Design review of an antibody Fv against an RNase H type-1 domain-containing protein

The starting design was an antibody Fv modelled against an RNase H type-1 domain-containing protein. Its heavy-chain loops lay over a target strand and nearby helices, while its light chain made sparser contact, mainly around the loop leading into that strand. All structures and effects described here were computed, not measured experimentally.

Target sequence: MKLSIHTDGGSRGNPGISGGGVVVENQLAEVIFEKAIYFGEKTNNEAEYLALINALTWLKDFSDNNKLEQVDFYLDSKLVVEQMQKNWKIKEPRLRELAQQGWEIINSLPYSVFFHHVLRHKNTQADLLANQAMDSQGL

Starting design: VH: EVQLLESGGGLVQPGGSLRLSCAASGFTLIYYVMSWVRQAPGKGLEWVSAIRIVFGSTYYADSVKGRFTISRDNSKNTLYLQMNSLRAEDTAVYYCAKFVTGLAYWGQGTLVTVSS VL: DIQMTQSPSSLSASVGDRVTITCRASQSIGNGLNWYQQKPGKAPKLLIYAASSLQSGVPSRFSGSGSGTDFTLTISSLQPEDFATYYCQQSSSSFRYTFGQGTKVEIK

Modelled complex:
Amino acid sequence: MKLSIHTDGGSRGNPGISGGGVVVENQLAEVIFEKAIYFGEKTNNEAEYLALINALTWLKDFSDNNKLEQVDFYLDSKLVVEQMQKNWKIKEPRLRELAQQGWEIINSLPYSVFFHHVLRHKNTQADLLANQAMDSQGL
Amino acid sequence: EVQLLESGGGLVQPGGSLRLSCAASGFTLIYYVMSWVRQAPGKGLEWVSAIRIVFGSTYYADSVKGRFTISRDNSKNTLYLQMNSLRAEDTAVYYCAKFVTGLAYWGQGTLVTVSS
Amino acid sequence: DIQMTQSPSSLSASVGDRVTITCRASQSIGNGLNWYQQKPGKAPKLLIYAASSLQSGVPSRFSGSGSGTDFTLTISSLQPEDFATYYCQQSSSSFRYTFGQGTKVEIK
């Protein structure tokens, strides 16, 4: 099984009310999982990482019952993509801690995980979920 | 452990209404695509309806469109099928199912009988 | 809607036989085809997804093949527990699924 996962995180203010979105599609481009997540007061970059960590946590649990071959992550945050690929240094201690959590999950997986930077208009579903979470304030 | 439990089936007269419930455990139902599938006695499987979370998109087989409504209650982790204007041909075991790649998890089903 | 036609409608075979069931779609569905097993009085069980991918926990004697309009489910060595009815199902991006009429497999 191959999955495509779109994540997005954002805040209203930096820091401010923040949320994230996770959209998971199978290899037929069918949506199999969607989640809107309220993070409380966070920066934009923290929200992006927290959305990714939520998706990776879901992925680890999903892997217990499903044989995966490859997972591709799509984010409109170039910073998060480049930092997770270890192409850029992570200067902020809070972001470094989140990246370390992400790498620990990825290293525990028996399949390949790839990261792709995409333009915002190609990440609209995850963006809508992040906005819904912020609008409802975690409901 | 993923579990789905249907309820609300029974005997109803033609033209009547019935609401089926599907209680989910082991996962948060609102995050997944959910479906209803039915099987008339001695017959094959027939897809009835599906619901998708974020955009509230609902999908119906032509045979039930306008009569059946799929919905869910997030606080109860429960899927519903409201069936109105019931006909004899709606007599079936009704299953709820969780979509992953295909319908990977099914309930045990609940019987609906439409007869006078 | 996309119509799914299975062949045969029923068959009888002995334990150890190779069993083949075919499914034809009324139009191309790529590899968007799933196979299910249903035993009497039980809910269906997913066997194969995306035409050829084996669902977790399904024995390796089950395999799927095909793409476009013509698909095949194969049981390489039939076992007593494989007595069941088998269904194909198209899985398109529209979430409007359709099932084949079923194939009943009986053990001689």
């Amino acid at each position: 099984m191959k999955l495509s996962i779109h994540t997005d995180g954002g805040s209203r203010g930096n820091p401010g009310i923040s949320g994230g979105g996770v959209v998971v599609e199978n290899q037929l481009a069918e949506v199999i999982f969607e989640k809107a997540i309220y993070f409380g007061e966070k920066t934009n970059n923290e929200a992006e990482y927290l959305a990714l960590i939520n998706a990776l946590t879901w992925l680890k649990d999903f892997s217990d019952n499903n044989k995966l071959e490859q997972v591709d992550f799509y984010l409109d945050s170039k910073l998060v993509v480049e930092q997770m690929q270890k192409n850029w240094k992570i200067k902020e201690p809070r972001l470094r801690e989140l990246a370390q959590q992400g790498w620990e999950i990825i290293n525990s997986l028996p399949y390949s995980v790839f990261f792709h930077h995409v333009l915002r208009h190609k990440n609209t579903q995850a963006d809508l979920l992040a906005n819904q979470a912020m609008d409802s304030q975690g409901l | 452990e993923v579990q789905l439990l249907e309820s609300g089936g029974g005997l109803v007269q033609p033209g009547g209404s019935l609401r089926l419930s599907c209680a989910a455990s082991g996962f948060t139902l609102i995050y997944y695509v959910m479906s209803w599938v039915r099987q008339a006695p001695g017959k094959g499987l027939e897809w009835v309806s599906a619901i998708r979370i974020v955009f509230g998109s609902t999908y119906y087989a032509d045979s039930v469109k306008g009569r059946f409504t799929i919905s869910r209650d997030n606080s109860k982790n429960t899927l519903y099928l409201q069936m109105n204007s019931l006909r004899a041909e709606d007599t079936a075991v009704y299953y709820c199912a969780k979509f992953v790649t295909g319908l990977a998890y099914w309930g045990q089903g609940t019987l609906v009988t439409v007869s006078s | 809607d996309i119509q799914m036609t299975q062949s045969p409608s029923s068959l009888s075979a002995s334990v150890g036989d190779r069993v083949t069931i075919t499914c034809r779609a009324s139009q191309s569905i790529g590899n968007g085809l799933n196979w299910y097993q249903q035993k009497p009085g039980k809910a269906p069980k997913l066997l194969i997804y995306a035409a050829s991918s084996l669902q977790s926990g399904v024995p390796s004697r089950f395999s799927g093949s095909g793409s476009g309009t013509d698909f095949t489910l194969t049981i390489s060595s039939l076992q007593p527990e494989d007595f069941a009815t088998y269904y194909c199902q198209q899985s398109s991006s529209s979430f409007r699924y359709t099932f084949g009429q079923g194939t009943k497999v009986e053990i001689k």

Binder residues carry the prefix H: for the heavy chain or L: for the light chain, and target residues have no prefix. Numbering is sequential along each chain. Each mutant was compared with the parent sequence, meaning the best design up to that point.

The first mutation was L:alanine 50 to aspartate, in CDR-L2, where the alanine grazed Gln27. The modelled interface deteriorated sharply. The mutant could not be placed reliably on the target, so its contacts were unknown. A larger, charged side chain may have been hard to accommodate beside this target loop.

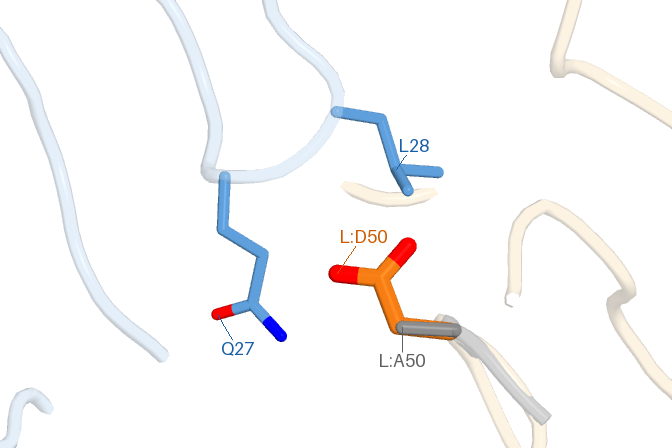
L:alanine 50 to aspartate is overlaid on the parent's pose near Gln27 and Leu28, with the old side chain gray, the new one orange and target residues blue. These views use one predicted model apiece and draw its polar contacts as dashes; the description keeps to bonds found in a majority of the models.

In CDR-H2, H:arginine 52 to lysine replaced a residue that rested against Val31 and formed a salt bridge with Glu34. The modelled interface deteriorated, and no dependable pose emerged. Since lysine kept the positive charge, the reach and flat, hydrogen-bonding guanidinium group of arginine probably mattered.

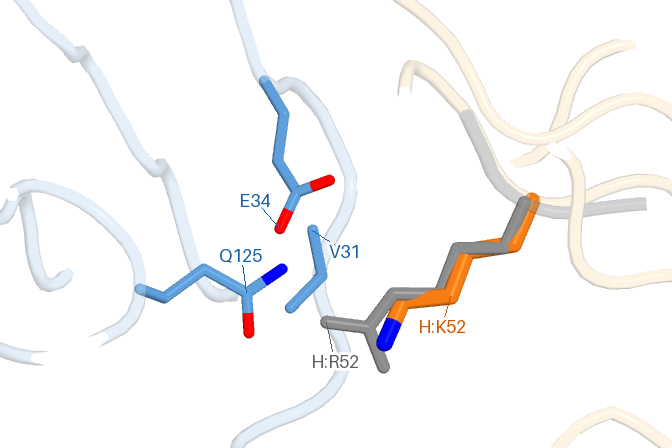
H:arginine 52 to lysine is shown with target residues Val31, Glu34 and Gln125.

H:tyrosine 32 to serine altered a CDR-H1 residue that lay against Phe33 and hydrogen-bonded to Trp58. A large deterioration of the modelled interface followed, leaving the binding position uncertain. Serine retained a hydroxyl, but presumably could neither fill the ring's space nor reach as far.

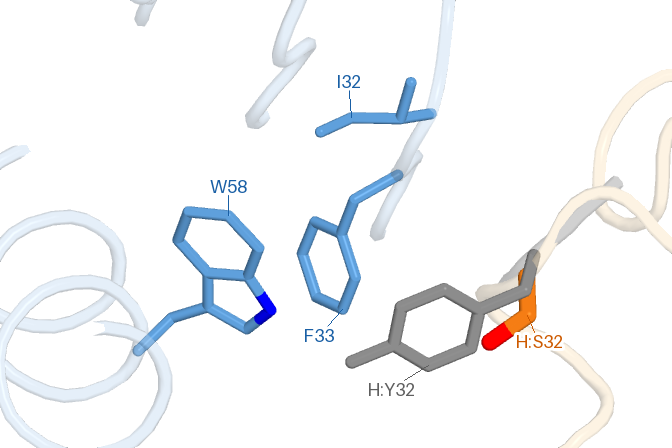
H:tyrosine 32 to serine is shown with target residues Ile32, Phe33 and Trp58.

In CDR-L3, L:phenylalanine 95 to tyrosine added a hydroxyl to a ring that brushed Val31. The modelled interface improved, and this mutant became the parent sequence. L:Tyr95 touched Val31 just as lightly, so its contacts did not explain the gain. A more polar ring may have suited this edge of the site.

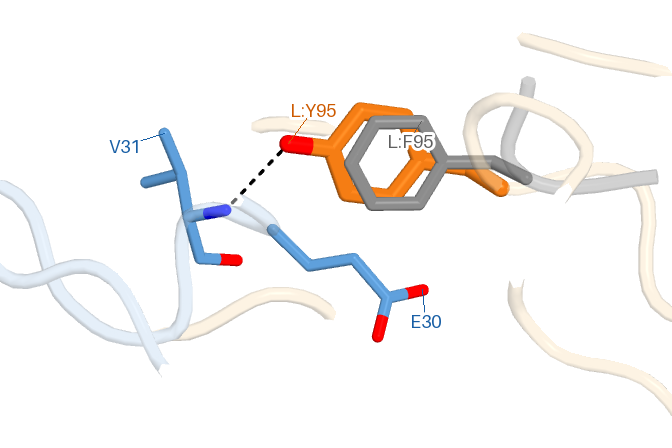
L:phenylalanine 95 to tyrosine appears beside target residues Glu30 and Val31.

Next came H:tyrosine 31 to aspartate, in CDR-H1. The tyrosine packed against Phe33 and Lys35, and its backbone hydrogen-bonded to that of Glu34. The modelled interface deteriorated. H:Asp31 nevertheless kept those contacts and added a salt bridge to Lys35, while H:Ile53 and H:Val54 gained backbone hydrogen bonds to Glu34. The broad aromatic surface was probably worth more than the added polar contacts.

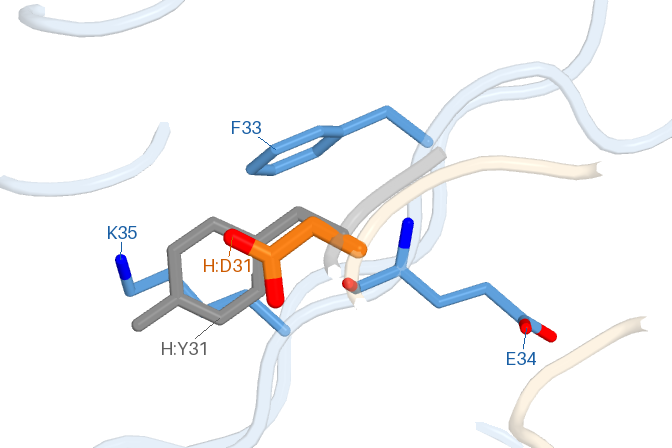
H:tyrosine 31 to aspartate is shown with target residues Phe33, Glu34 and Lys35.

L:tyrosine 95 to asparagine revisited the CDR-L3 ring that skimmed Val31. Here the modelled interface deteriorated. L:Asn95 made no consistent target contact, and H:Arg52 lost a hydrogen bond it had made to Gln125 in the parent sequence. Polarity alone therefore seemed insufficient, and tyrosine's advantage may have lain in carrying a polar group on a long, rigid ring.

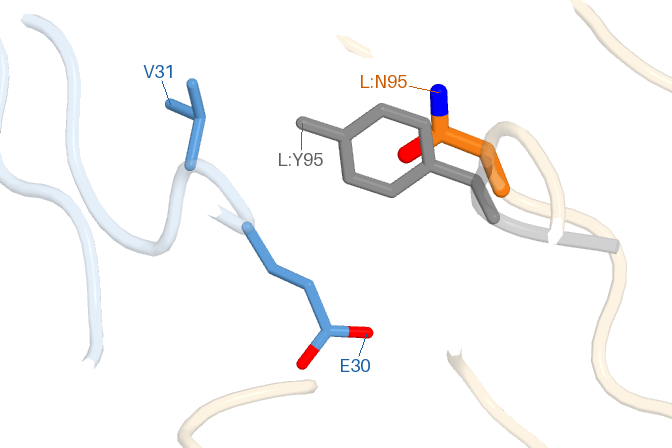
L:tyrosine 95 to asparagine appears beside target residues Glu30 and Val31.

In CDR-L1, L:asparagine 31 to lysine changed a residue in marginal contact with Leu28. The modelled interface was essentially unchanged, and the parent sequence was retained. The lysine also only grazed Leu28, which offered no partner for its charge. The bond from H:Arg52 to Gln125 disappeared here too, suggesting that it contributed little.

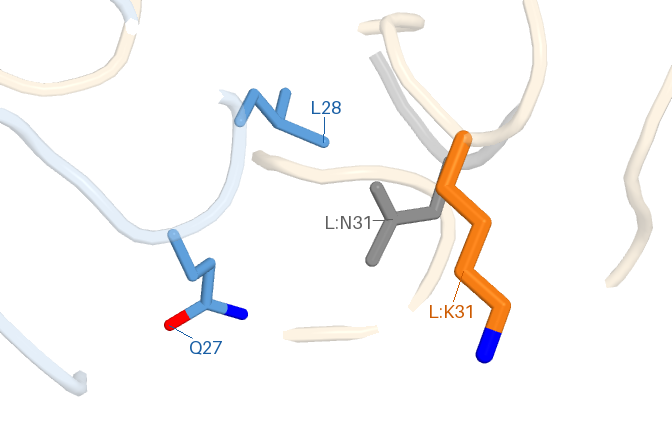
L:asparagine 31 to lysine is shown with target residues Gln27 and Leu28.

H:tyrosine 32 to aspartate put a short acid in place of the ring that engaged Phe33 and Trp58. The result was a deterioration of the modelled interface. H:Asp32 made only glancing contact with Ile32 and Phe33. Elsewhere, H:Tyr105 gained a hydrogen bond to the Asn65 backbone, and L:Ser91 lost its bond to Glu30. The missing ring packing and Trp58 bond were the likely cause.

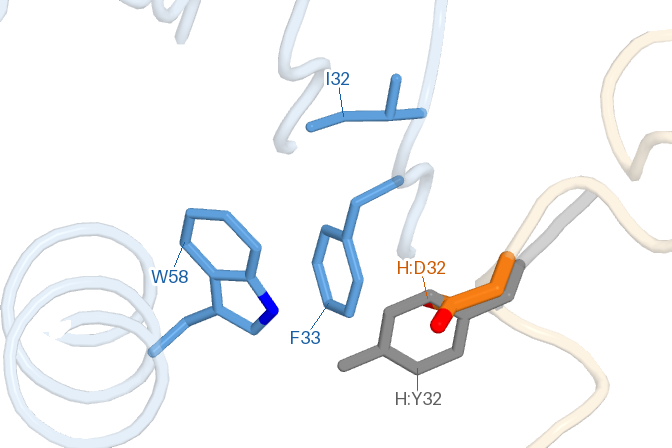
H:tyrosine 32 to aspartate is shown with target residues Ile32, Phe33 and Trp58.

At the same position, H:tyrosine 32 to leucine exchanged the aromatic partner of Phe33 and Trp58 for an aliphatic one. The modelled interface deteriorated severely, with no trustworthy placement of the antibody. Hydrophobic bulk apparently could not stand in for a flat ring bearing a hydroxyl.

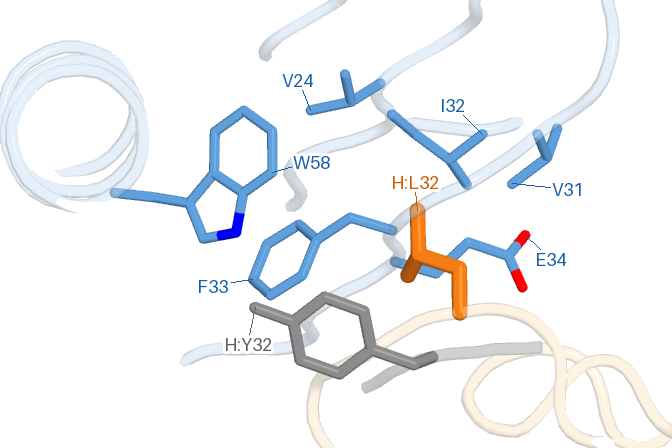
H:tyrosine 32 to leucine is overlaid on the parent's pose among target residues Val24, Val31, Ile32, Phe33, Glu34 and Trp58.

H:tyrosine 32 to isoleucine introduced a beta-branched side chain where the tyrosine met Phe33 and Trp58. Again the modelled interface deteriorated greatly. The pose was too uncertain to read contacts from, but isoleucine likely shared leucine's shortcomings, having neither the ring nor the hydroxyl.

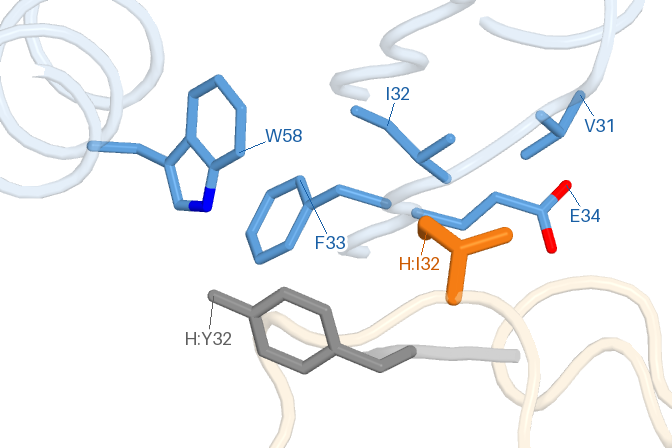
H:tyrosine 32 to isoleucine is overlaid on the parent's pose among target residues Val31, Ile32, Phe33, Glu34 and Trp58.

In CDR-L3, L:serine 92 to threonine added a methyl group to a residue lightly touching Glu30. The modelled interface held about level, and the mutation was not kept. L:Thr92 remained at the fringe of Glu30, while H:Val54 gained a backbone hydrogen bond to Glu34. The methyl seemed to find nothing useful to pack against.

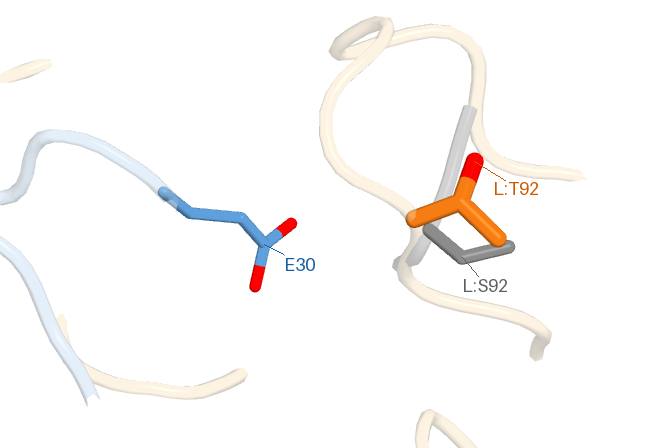
L:serine 92 to threonine appears beside target residue Glu30.

H:valine 100 to isoleucine enlarged a CDR-H3 residue that sat against Phe62. It made no appreciable difference to the modelled interface, so the parent sequence stood. H:Ile100 contacted both Met1 and Phe62 and formed a backbone hydrogen bond to Asn26. However, the bonds from H:Arg52 to Gln125 and from L:Ser91 to Glu30 were lost, and the gains and losses may have cancelled.

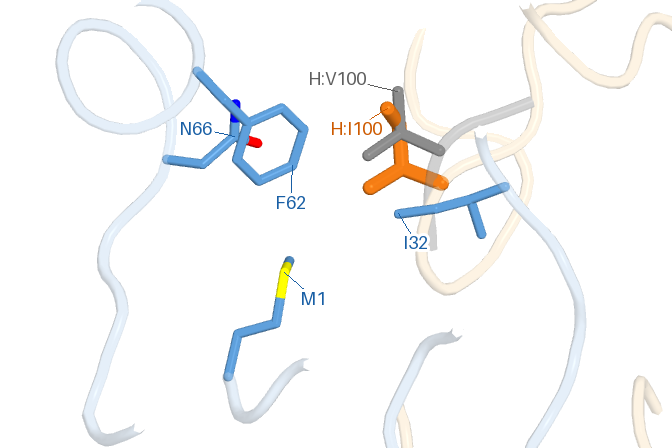
H:valine 100 to isoleucine is shown with target residues Met1, Ile32, Phe62 and Asn66.

H:tyrosine 32 to valine placed a small hydrophobic residue at the CDR-H1 contact with Phe33 and Trp58. This mutant's modelled interface deteriorated. H:Val32 scarcely reached Ile32 and Phe33, and L:Ser91 lost its bond to Glu30. Removal of the ring and its Trp58 bond plausibly accounted for every setback at this position, although the contacts did not explain why valine and aspartate cost less than serine, leucine and isoleucine.

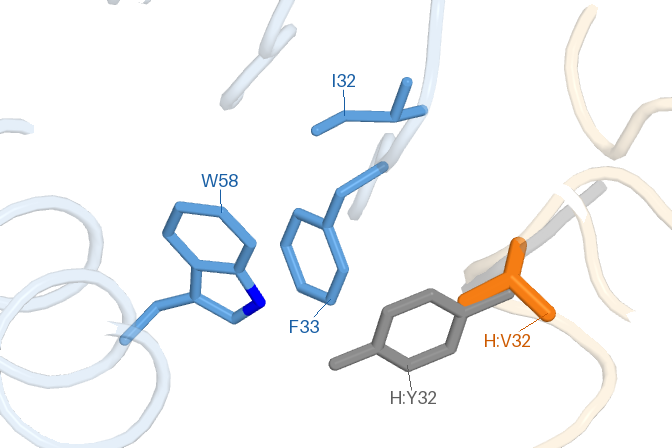
H:tyrosine 32 to valine is shown with target residues Ile32, Phe33 and Trp58.

L:serine 93 to arginine changed a CDR-L3 residue that had no persistent contact with the target. The modelled interface improved, and the mutation joined L:Tyr95 in the parent sequence. L:Arg93 packed against Ala29, and the backbones of H:Ile53 and H:Val54 gained hydrogen bonds to Glu34. With no salt bridge seen for the arginine, the benefit probably came from its reach to the target loop.

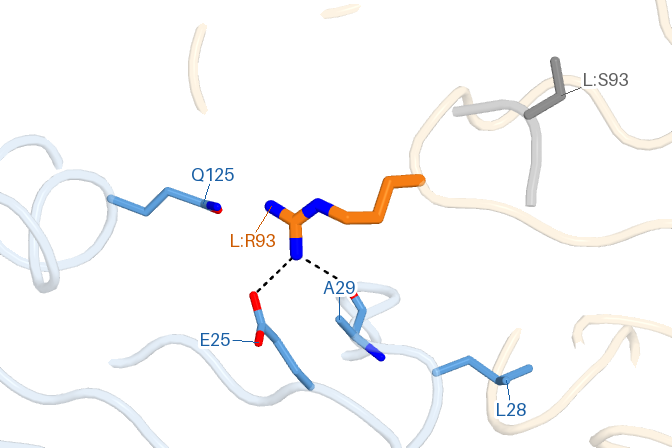
L:serine 93 to arginine is shown with the earlier binder overlaid on the mutant's pose, near target residues Glu25, Leu28, Ala29 and Gln125.

Also in CDR-L3, L:tyrosine 97 to histidine replaced a ring in faint contact with Glu30. An improvement in the modelled interface followed, and the mutation was kept. L:His97 hydrogen-bonded to Glu30, and H:Thr101 gained a hydrogen bond to Asn26, while H:Ile53 lost its backbone bond to Glu34. The smaller ring may have placed a donor at a better distance from the carboxylate.

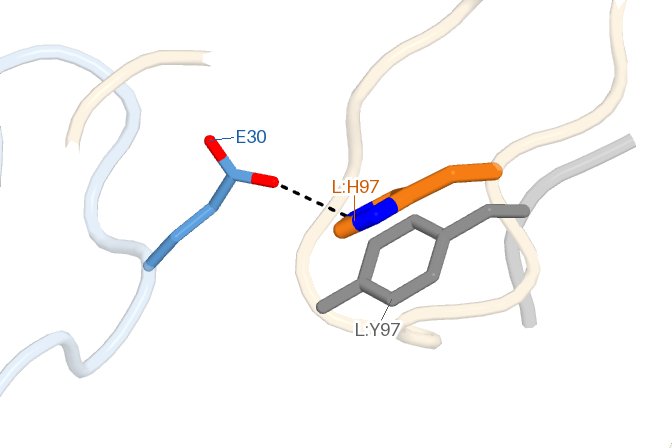
L:tyrosine 97 to histidine appears beside target residue Glu30.

The best design overall combined L:phenylalanine 95 to tyrosine, L:serine 93 to arginine and L:tyrosine 97 to histidine. Its modelled interface was greatly improved over the start and was predicted with moderate confidence.

Final design: VH: EVQLLESGGGLVQPGGSLRLSCAASGFTLIYYVMSWVRQAPGKGLEWVSAIRIVFGSTYYADSVKGRFTISRDNSKNTLYLQMNSLRAEDTAVYYCAKFVTGLAYWGQGTLVTVSS VL: DIQMTQSPSSLSASVGDRVTITCRASQSIGNGLNWYQQKPGKAPKLLIYAASSLQSGVPSRFSGSGSGTDFTLTISSLQPEDFATYYCQQSSRSYRHTFGQGTKVEIK

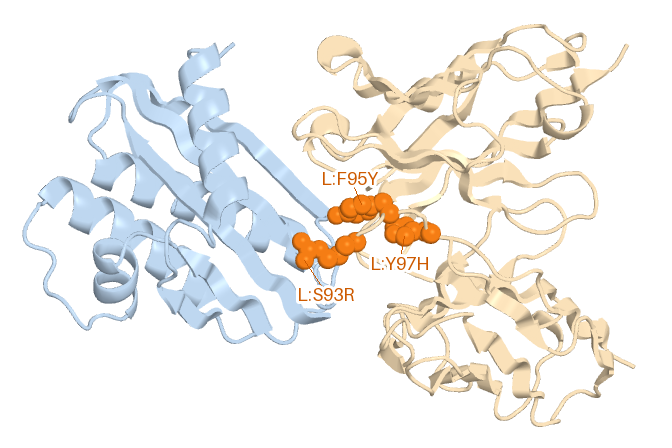
The whole final complex is shown with the target pale blue, the binder pale orange and the side chains that differ from the start as orange spheres.

Taken together, the predictions favored preserving the heavy-chain contacts along the target strand from Ile32 to Lys35. Tyrosine was preferred at H:31, against Phe33 and Lys35, and at H:32, where it met Phe33 and bonded to Trp58. Arginine was preferred to lysine at H:52, opposite Glu34. Either valine or isoleucine served at H:100, against Phe62. H:Ile53, H:Val54, H:Phe55, H:Phe99 and H:Thr101 supplied further packing, including to the helical Leu128 and Leu129, but were never varied.

In CDR-L3, the predictions favored side chains able to reach and hydrogen-bond to the target loop from Ala29 to Val31. In the final model, L:Arg93 bonded to the Ala29 backbone and L:Tyr95 to the Val31 backbone, although neither bond was evident when its mutation was introduced. L:His97, L:Ser91 and the backbone of L:Ser92 converged on Glu30. Lysine at L:31 and threonine at L:92 offered no advantage. The models argued against aspartate at L:50, a short polar residue at L:95, trading the H:31 ring for a salt bridge, and small polar or aliphatic replacements for H:Tyr32.